User: The target is acylphosphatase from Pygmaiobacter massiliensis: MRKIERRELILEGSVQGVGLRWFAKTTAERIGLTGWVENQENGTVTIEVQGPCGQIDLFCEILQAGRAFISVEQMQQRKLPLEKETQFIIR

The starting antibody Fv, numbered sequentially along each chain, is: VH: EVQLVESGGGLVQPGGSLRLSCAASGFTFKIHYLSWVRQAPGKGLEWVSVINVFGDTEYADSVKGRFTISRHNSKNTLYLQMNSLRAEDTAVYYCARNGSRGQVWGQGTTVTVSS VL: DIVMTQSPSFLSASVGDRVTITCRASQGIDNYHAWYQQKPGKAPKLLIYAASKLASGVPSRFSGSGSGTEFTLTISSLQPEDFATYYCQQAFLNDGLTFGQGTKLEIK

In silico complex, binder last:
């Protein structure tokens, strides 16, 4: 039985201006997760992501493995209440 | 220790086919982009193909329609199927793992296309 | 494909010299740029990634700069072990990972 979660992820590193928001959106769509990704003024990226907890773990692993000079040096996570949503969007 | 070991190279006639393999170890294979790069004798590096974590692929124009990259995640293996081979395909073929800090390379396998 | 053009193709210099190699992209690639060193019979070794970041274990005499279409690799004081061929590479949006034609560096 899959456990559905919603998590806030705060990403630090070479994460803005490197295509990370598109990478996150594409990855989430391919593994069936909903939520959003947003650049923050302090240079971090915030993601809210929702779906089966195993798929969220996979999502985090893919982002941390990175590609093409996207470097997630730190990732902080916390659980959030579930929300009704059908997409993963860039904000 | 990250390792990439290419195999399957050899001598083949023009118009022939060959399948290269790249055995990977020391890292989580399924979450990385993987690529093939070749180097003709005395020449520079030429990117050949890339495959992402979902199996989507891109190819250099020089090989498009003739070469097929694929991956088998449970075997930790990357493949390059090369068809309709030409003399200009003669090269050392390297397997590479793409990541946030550039590429990690194997030692290469040699393909020679000659009558 | 994005075409990467290196200059010069061949360079001869003495130990202790400052050496500069340039690379031009046929379109803007932001900082999705890397430099590699290759010695005969060996696989390429990453020197610089993200245009200016030094790879682990690479001596500090190597540096990279540039963004957009123009990129530079500098060796501040050439050492005998720096005899090699140098390649630039673009990794823009994973739409191909094309290399420059190479710069062969010989030490006088």
């Amino acid at each position: 039985m899959r456990k559905i979660e919603r998590r806030e992820l705060i990403l630090e590193g070479s994460v803005q201006g490197v295509g990370l928001r598109w990478f996150a959106k594409t990855t989430a769509e391919r593994i069936g997760l909903t939520g959003w990704v947003e650049n923050q003024e302090n240079g971090t990226v915030t993601i809210e992501v929702q779906g089966p907890c195993g798929q969220i773990d996979l999502f985090c692993e893919i982002l941390q493995a990175g590609r093409a000079f996207i470097s997630v040096e730190q990732m902080q996570q916390r659980k959030l209440p579930l929300e009704k949503e059908t997409q993963f969007i860039i904000r | 220790e990250v390792q990439l070991v290419e195999s399957g190279g050899g001598l083949v006639q023009p118009g022939g086919s060959l399948r290269l393999s790249c055995a990977a170890s020391g890292f989580t294979f399924k979450i990385h982009y993987l690529s093939w790069v070749r180097q003709a004798p005395g020449k520079g590096l030429e990117w050949v193909s890339v495959i992402n974590v979902f199996g989507d692929t891109e190819y250099a124009d020089s090989v498009k329609g003739r070469f097929t990259i694929s991956r088998h995640n449970s075997k930790n293996t990357l493949y390059l199927q090369m068809n309709s081979l030409r003399a200009e395909d003669t090269a050392v073929y390297y397997c590479a793992r793409n990541g946030s800090r550039g590429q990690v390379w194997g030692q290469g396998t040699t393909v020679t296309v000659s009558s | 494909d994005i075409v990467m053009t290196q200059s010069p193709s061949f360079l001869s210099a003495s130990v202790g010299d400052r050496v500069t190699i340039t690379c031009r992209a046929s379109q803007g690639i932001d900082n999705y740029h890397a430099w590699y060193q290759q010695k005969p019979g060996k696989a390429p070794k990453l020197l610089i990634y993200a245009a200016s970041k030094l790879a682990s274990g690479v001596p500090s005499r190597f540096s990279g700069s540039g963004s957009g279409t123009e990129f530079t690799l500098t060796i501040s004081s050439l050492q005998p072990e720096d005899f090699a061929t140098y390649y630039c590479q673009q990794a823009f949006l994973n739409d191909g990972l094309t290399f420059g034609q190479g710069t062969k560096l010989e030490i006088k």

Advisor: Every structure and effect here is computed from a predicted complex, not measured.

User: What's the binding outcome of heavy G99D/light L93H?

Advisor: No meaningful shift is predicted, so the start remains the running best. In CDR-H3, heavy Asp99 only skims target Ala65 to Ala68, much as glycine does. Light residue 93 grazes target Arg67 as either leucine or histidine.

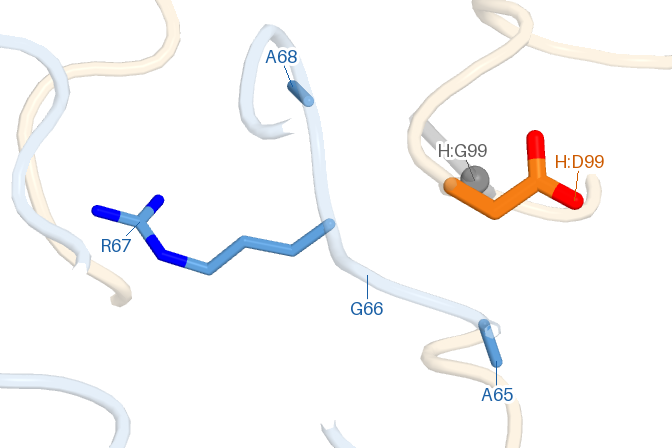
Heavy G99D beside target Ala65 to Ala68, with the old side chain gray, the new one orange and target residues blue. Here and below, any dashes link polar atoms that lie close in one sampled model; some don't hold up in repeat predictions, and the text doesn't count them.

User: Should heavy F54Y/light N94S go into the affinity-maturation round?

Advisor: No; it is predicted to undermine binding severely. Heavy Phe54 in CDR-H2 rests against target Thr27, Arg30 and Ile31, and light Asn94 against target Arg67. The variant cannot be placed reliably. The added hydroxyl may suit that helical patch poorly, but either swap could be responsible.

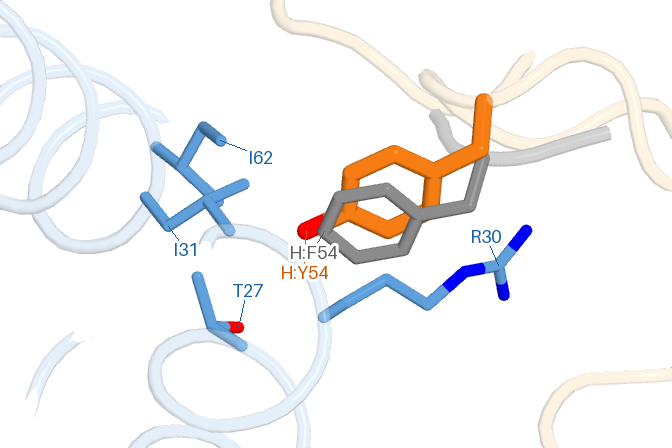
Heavy F54Y with target Thr27, Arg30, Ile31 and Ile62.

User: Would heavy Y33W/light Y49H make the binder better?

Advisor: Probably, yes; predicted binding improves, making this the running best. Heavy residue 33 in CDR-H1 still lies against target Arg67, and light framework residue 49 against target Phe69. Tryptophan offers arginine a broader aromatic face, which may help, though the unchanged partners don't reveal which swap matters.

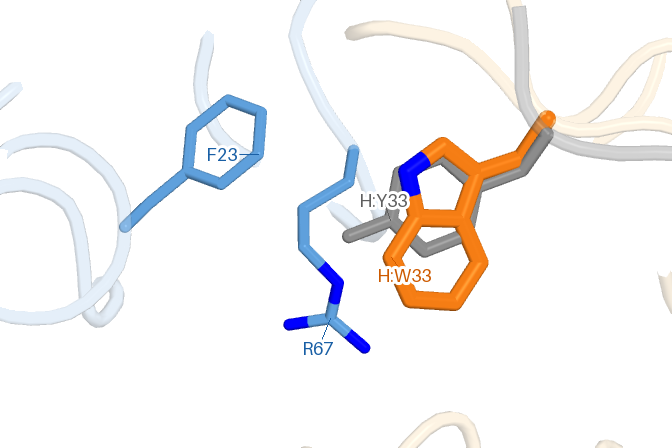
Heavy Y33W with target Phe23 and Arg67.

User: Assess whether heavy S100A/light A91D is likely to gain or lose affinity.

Advisor: It is predicted to lose a great deal and is dropped. Heavy Ser100 makes a backbone hydrogen bond with target Ala65 and touches target Ser71. Light Ala91 in CDR-L3 bonds through its backbone to target Arg67 and meets target Phe69. The variant has no dependable pose, so the lost hydroxyl and added charge both remain suspects.

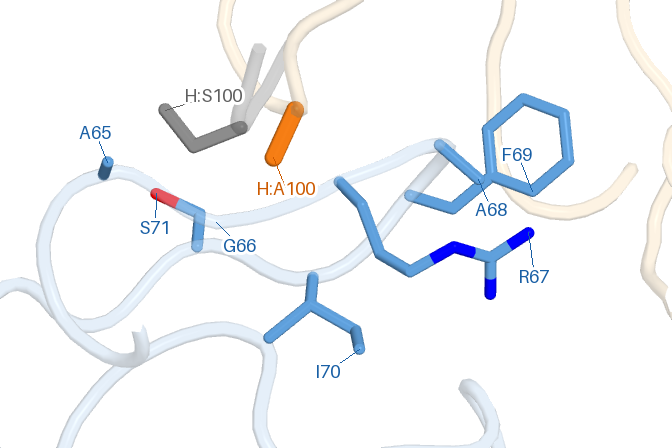
Heavy S100A with target Ala65 to Ser71.

User: True or false: compared with the running best, heavy F54N/light H49D changes binding very little.

Advisor: False; predicted binding deteriorates sharply, and neither swap stays. Heavy Phe54 covers target Thr27, Arg30, Ile31 and Ile62, while light His49 touches target Phe69. The new contacts are uncertain, but replacing rings with small polar groups plausibly sacrifices packing.

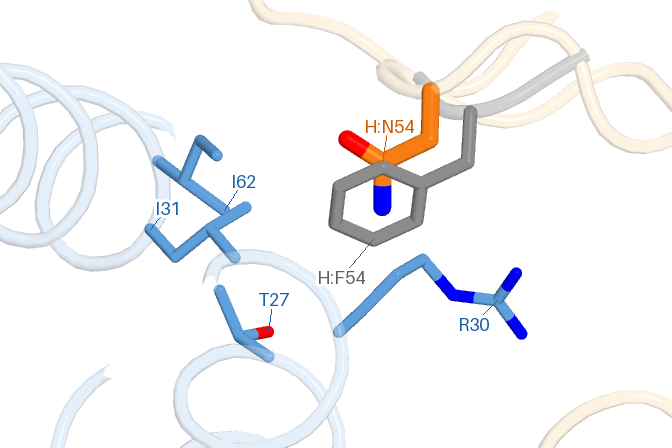
Heavy F54N with target Thr27, Arg30, Ile31 and Ile62.

User: What's the outcome of heavy D56K/G102Q?

Advisor: A large predicted reduction in binding, so the running best stands. Heavy Asp56 forms a salt bridge with target Arg30, which lysine would be expected to repel. Heavy Gly102 grazes target Phe69, where glutamine might crowd. Without a reliable pose, both explanations are inferences.

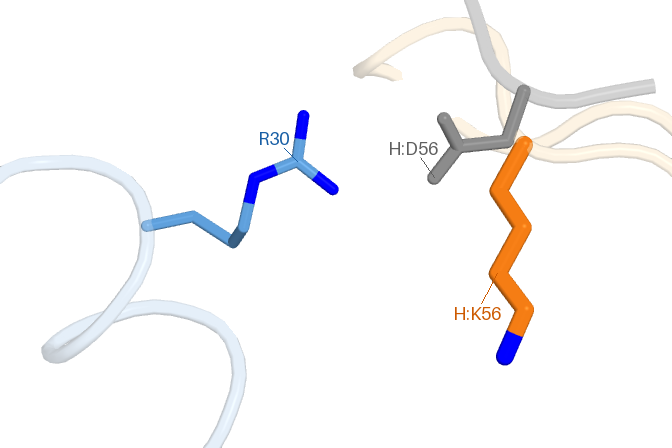
Heavy D56K with target Arg30.

User: Should heavy N98D/light A91D go into the maturation round?

Advisor: Yes; it boosts predicted binding and becomes the running best. Heavy Asp98 keeps asparagine's hydrogen bond to the backbone of target Ala68 and adds packing and a salt bridge with target Arg67. Light Asp91 trades alanine's backbone bond for a salt bridge to that same arginine, still touching target Phe69.

Charge pairing plausibly explains the gain. It also suggests that the earlier loss with light A91D came from heavy S100A, or that light Asp91 needs heavy Asp98 alongside it.

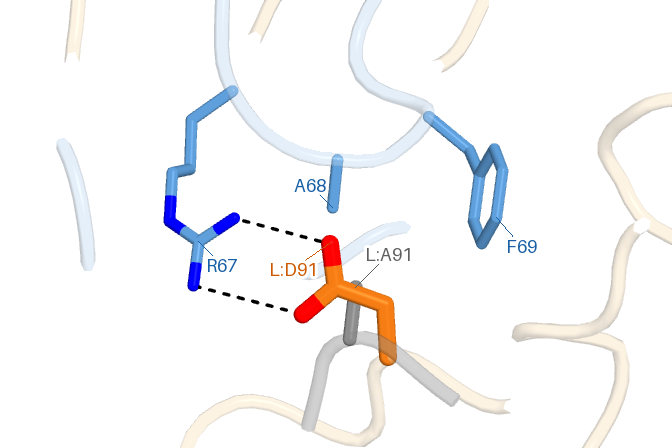
Light A91D with target Arg67, Ala68 and Phe69.

User: Would heavy I31V/light Y32R make the binder better?

Advisor: Probably, yes; modelled binding improves, and this is the new running best. The smaller heavy Val31 retains isoleucine's contacts with target Glu61, Ile62 and Ala65. In CDR-L1, light Arg32 lies against target Val18 and Phe69 as tyrosine does, but loses the hydrogen bond to the backbone of target Gly19. Light Ala50 also stops packing against target Phe69. These contacts don't explain the gain.

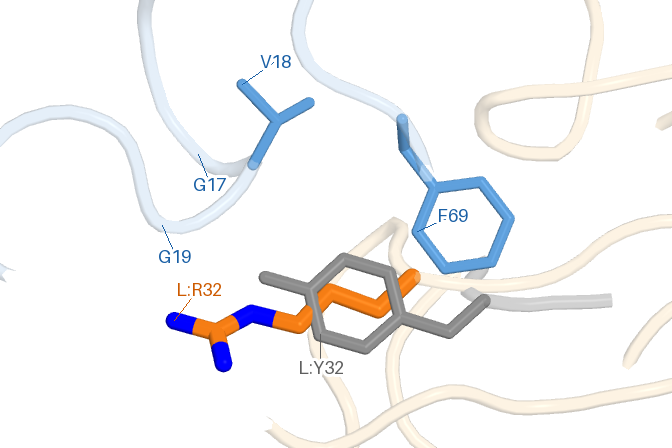
Light Y32R with target Gly17, Val18, Gly19 and Phe69.

User: Is heavy K30R/light H33L likely to gain or lose affinity?

Advisor: Likely neither; predicted affinity holds, and the running best stays. Heavy Arg30 forms a salt bridge with target Glu61, which lysine hardly reaches, while light residue 33 only brushes target Phe69 either way. Elsewhere the light chain gains hydrogen bonds to the backbone of target Gly17 and Val18 and packing with Phe69, but loses packing with target Val18 and Ser14. The changes may cancel.

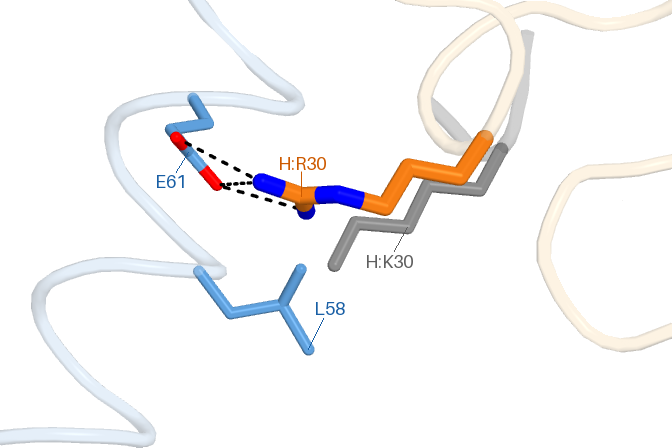
Heavy K30R with target Leu58 and Glu61.

User: True or false: light H33L/H49Y changes binding very little.

Advisor: True, as predicted, so neither swap is kept. Light Leu33 stays as marginal as histidine. Restored light Tyr49 presses on target Phe69, which light His49 now only grazes, while light Lys53 loses its packing with target Ser14. This hints that heavy Y33W mattered more than light Y49H earlier, though no trial isolates it.

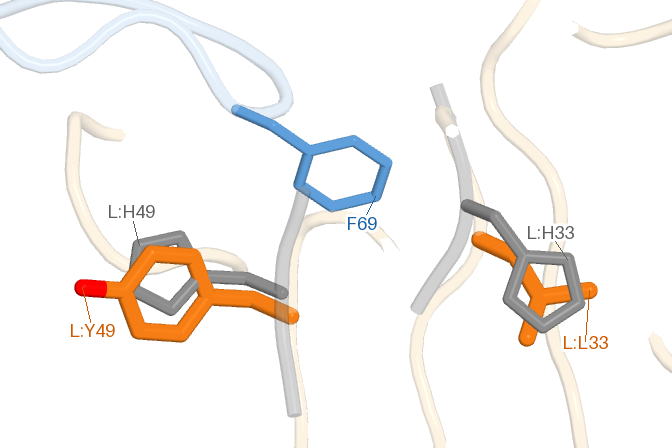
Light H49Y and H33L with target Phe69.

User: What's the binding outcome of heavy G99M/light R32I?

Advisor: A predicted reduction, so the pair is dropped. Light Ile32 keeps arginine's contacts with target Val18 and Phe69. Heavy Met99 reaches target Phe69, unlike glycine, and heavy Ser100 shifts its backbone bond from target Ala65 to Ala68, yielding target Ser71 to heavy Arg101. The cost could lie in this CDR-H3 rearrangement or in replacing the long, charged arginine.

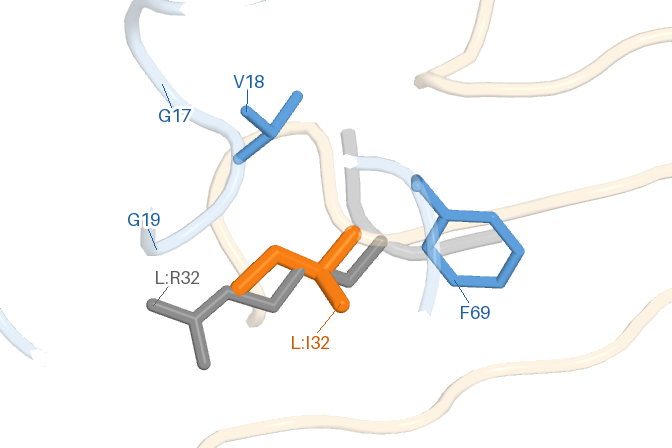
Light R32I with target Gly17, Val18, Gly19 and Phe69.

User: Should heavy G99K/light D30N go into the maturation round?

Advisor: Optional; predicted binding seems unaffected, and the running best is unchanged. Heavy Lys99 turns glycine's glancing touch into packing and a hydrogen bond to the backbone of target Ala65. Light Asn30 loses aspartate's faint contact with target Gly17. Heavy Ser100 again shifts its bond to target Ala68, so that shift alone seems insufficient to explain the previous loss.

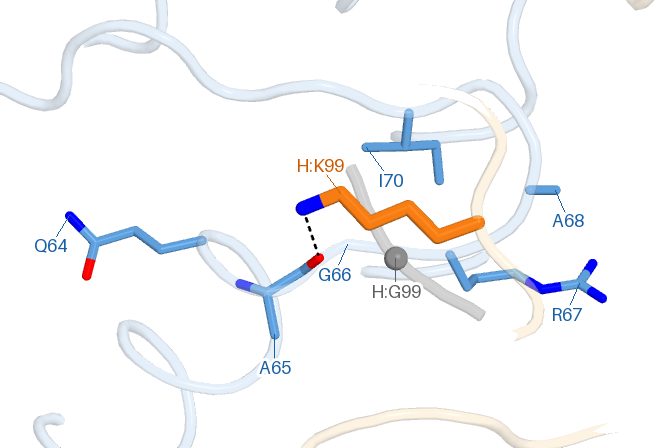
Heavy G99K with target Gln64 to Ala68 and Ile70.

User: Would heavy F54M/D56N make the binder better?

Advisor: Probably not; predicted binding looks far worse, and the pair is discarded. Heavy Met54 reaches target Arg30 and Ile31 but lacks phenylalanine's contact with target Thr27. Heavy Asn56 offers target Arg30 a hydrogen bond in place of a salt bridge. The light chain also loses packing with target Ser14, Val18 and Ala68. The ring, the charge or both seem important.

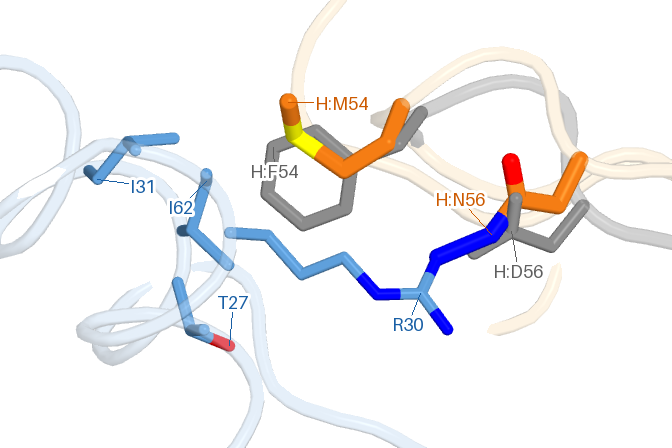
Heavy F54M and D56N with target Thr27, Arg30, Ile31 and Ile62.

User: Assess whether heavy V53I/light H33L is likely to gain or lose affinity.

Advisor: It is expected to lose affinity and is not kept. Heavy Ile53 presses against target Ile62, which valine scarcely reaches, and light residue 33 still just brushes target Phe69. Heavy Asp98 gains packing with target Ala68, while light Arg32 loses it with target Val18. Since light H33L appears in two neutral trials, the extra bulk at heavy 53 is the likelier cause, though unproven.

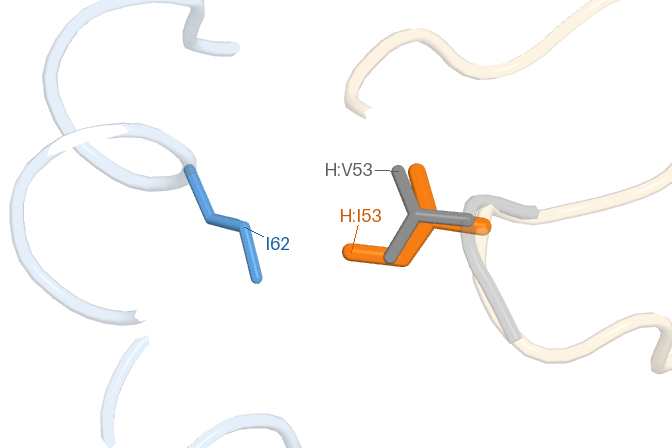
Heavy V53I with target Ile62.

User: True or false: light N31R/K53Y changes binding very little.

Advisor: True; computed binding is about the same, so the running best stands. Light Asn31 skims target Gly17 and Phe69, whereas arginine bonds to the backbone of target Gln16 and Gly17 and leans on Val18. Light Tyr53 meets target Ser14 as lysine does. The extra contacts bring no evident benefit.

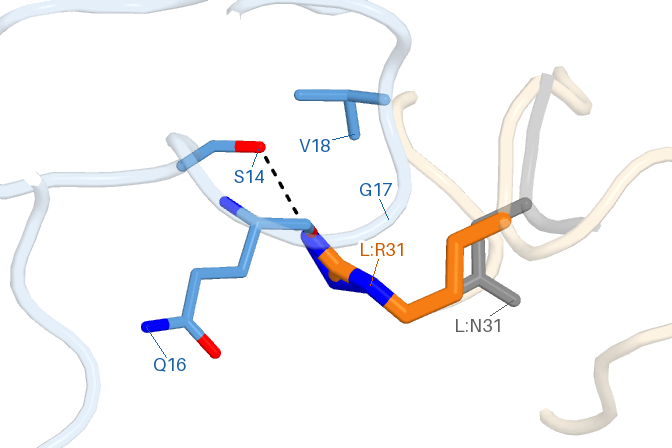
Light N31R with target Ser14, Gln16, Gly17 and Val18.

User: Which design is best overall?

Advisor: The one carrying heavy I31V/Y33W/N98D and light Y32R/Y49H/A91D. It is predicted to bind far better than the start, with moderate confidence in the modelled interface.

Its sequence is: VH: EVQLVESGGGLVQPGGSLRLSCAASGFTFKVHWLSWVRQAPGKGLEWVSVINVFGDTEYADSVKGRFTISRHNSKNTLYLQMNSLRAEDTAVYYCARDGSRGQVWGQGTTVTVSS VL: DIVMTQSPSFLSASVGDRVTITCRASQGIDNRHAWYQQKPGKAPKLLIHAASKLASGVPSRFSGSGSGTEFTLTISSLQPEDFATYYCQQDFLNDGLTFGQGTKLEIK

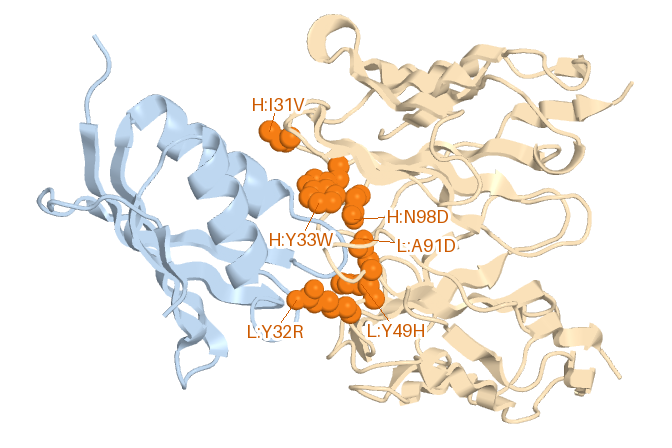
The final complex, with the target pale blue, the binder pale orange and side chains that differ from the start as orange spheres.

User: What does this target want from a binder?

Advisor: The predictions favor surrounding the target's loop residue Arg67 with aspartates at heavy 98 and light 91 and tryptophan at heavy 33. Nearby, target Phe69 rests against light Arg32, Ala34 and Asp91. On the target's helices, they favor phenylalanine at heavy 54 over target Thr27, Arg30 and Ile31, an acid at heavy 56 for target Arg30, and a compact hydrophobic residue at heavy 31 against target Glu61, Ile62 and Ala65. Heavy Ser100, bonding to the backbone of target Gln64 and Ala65, also looks worth keeping.

They disfavor replacing heavy Phe54 or Asp56, and more tentatively heavy S100A, added bulk at heavy 53 and the pair heavy G99M/light R32I. Extra contacts from heavy 30 or light 31 show no clear advantage. Because all swaps come in pairs, each single-position preference remains an inference.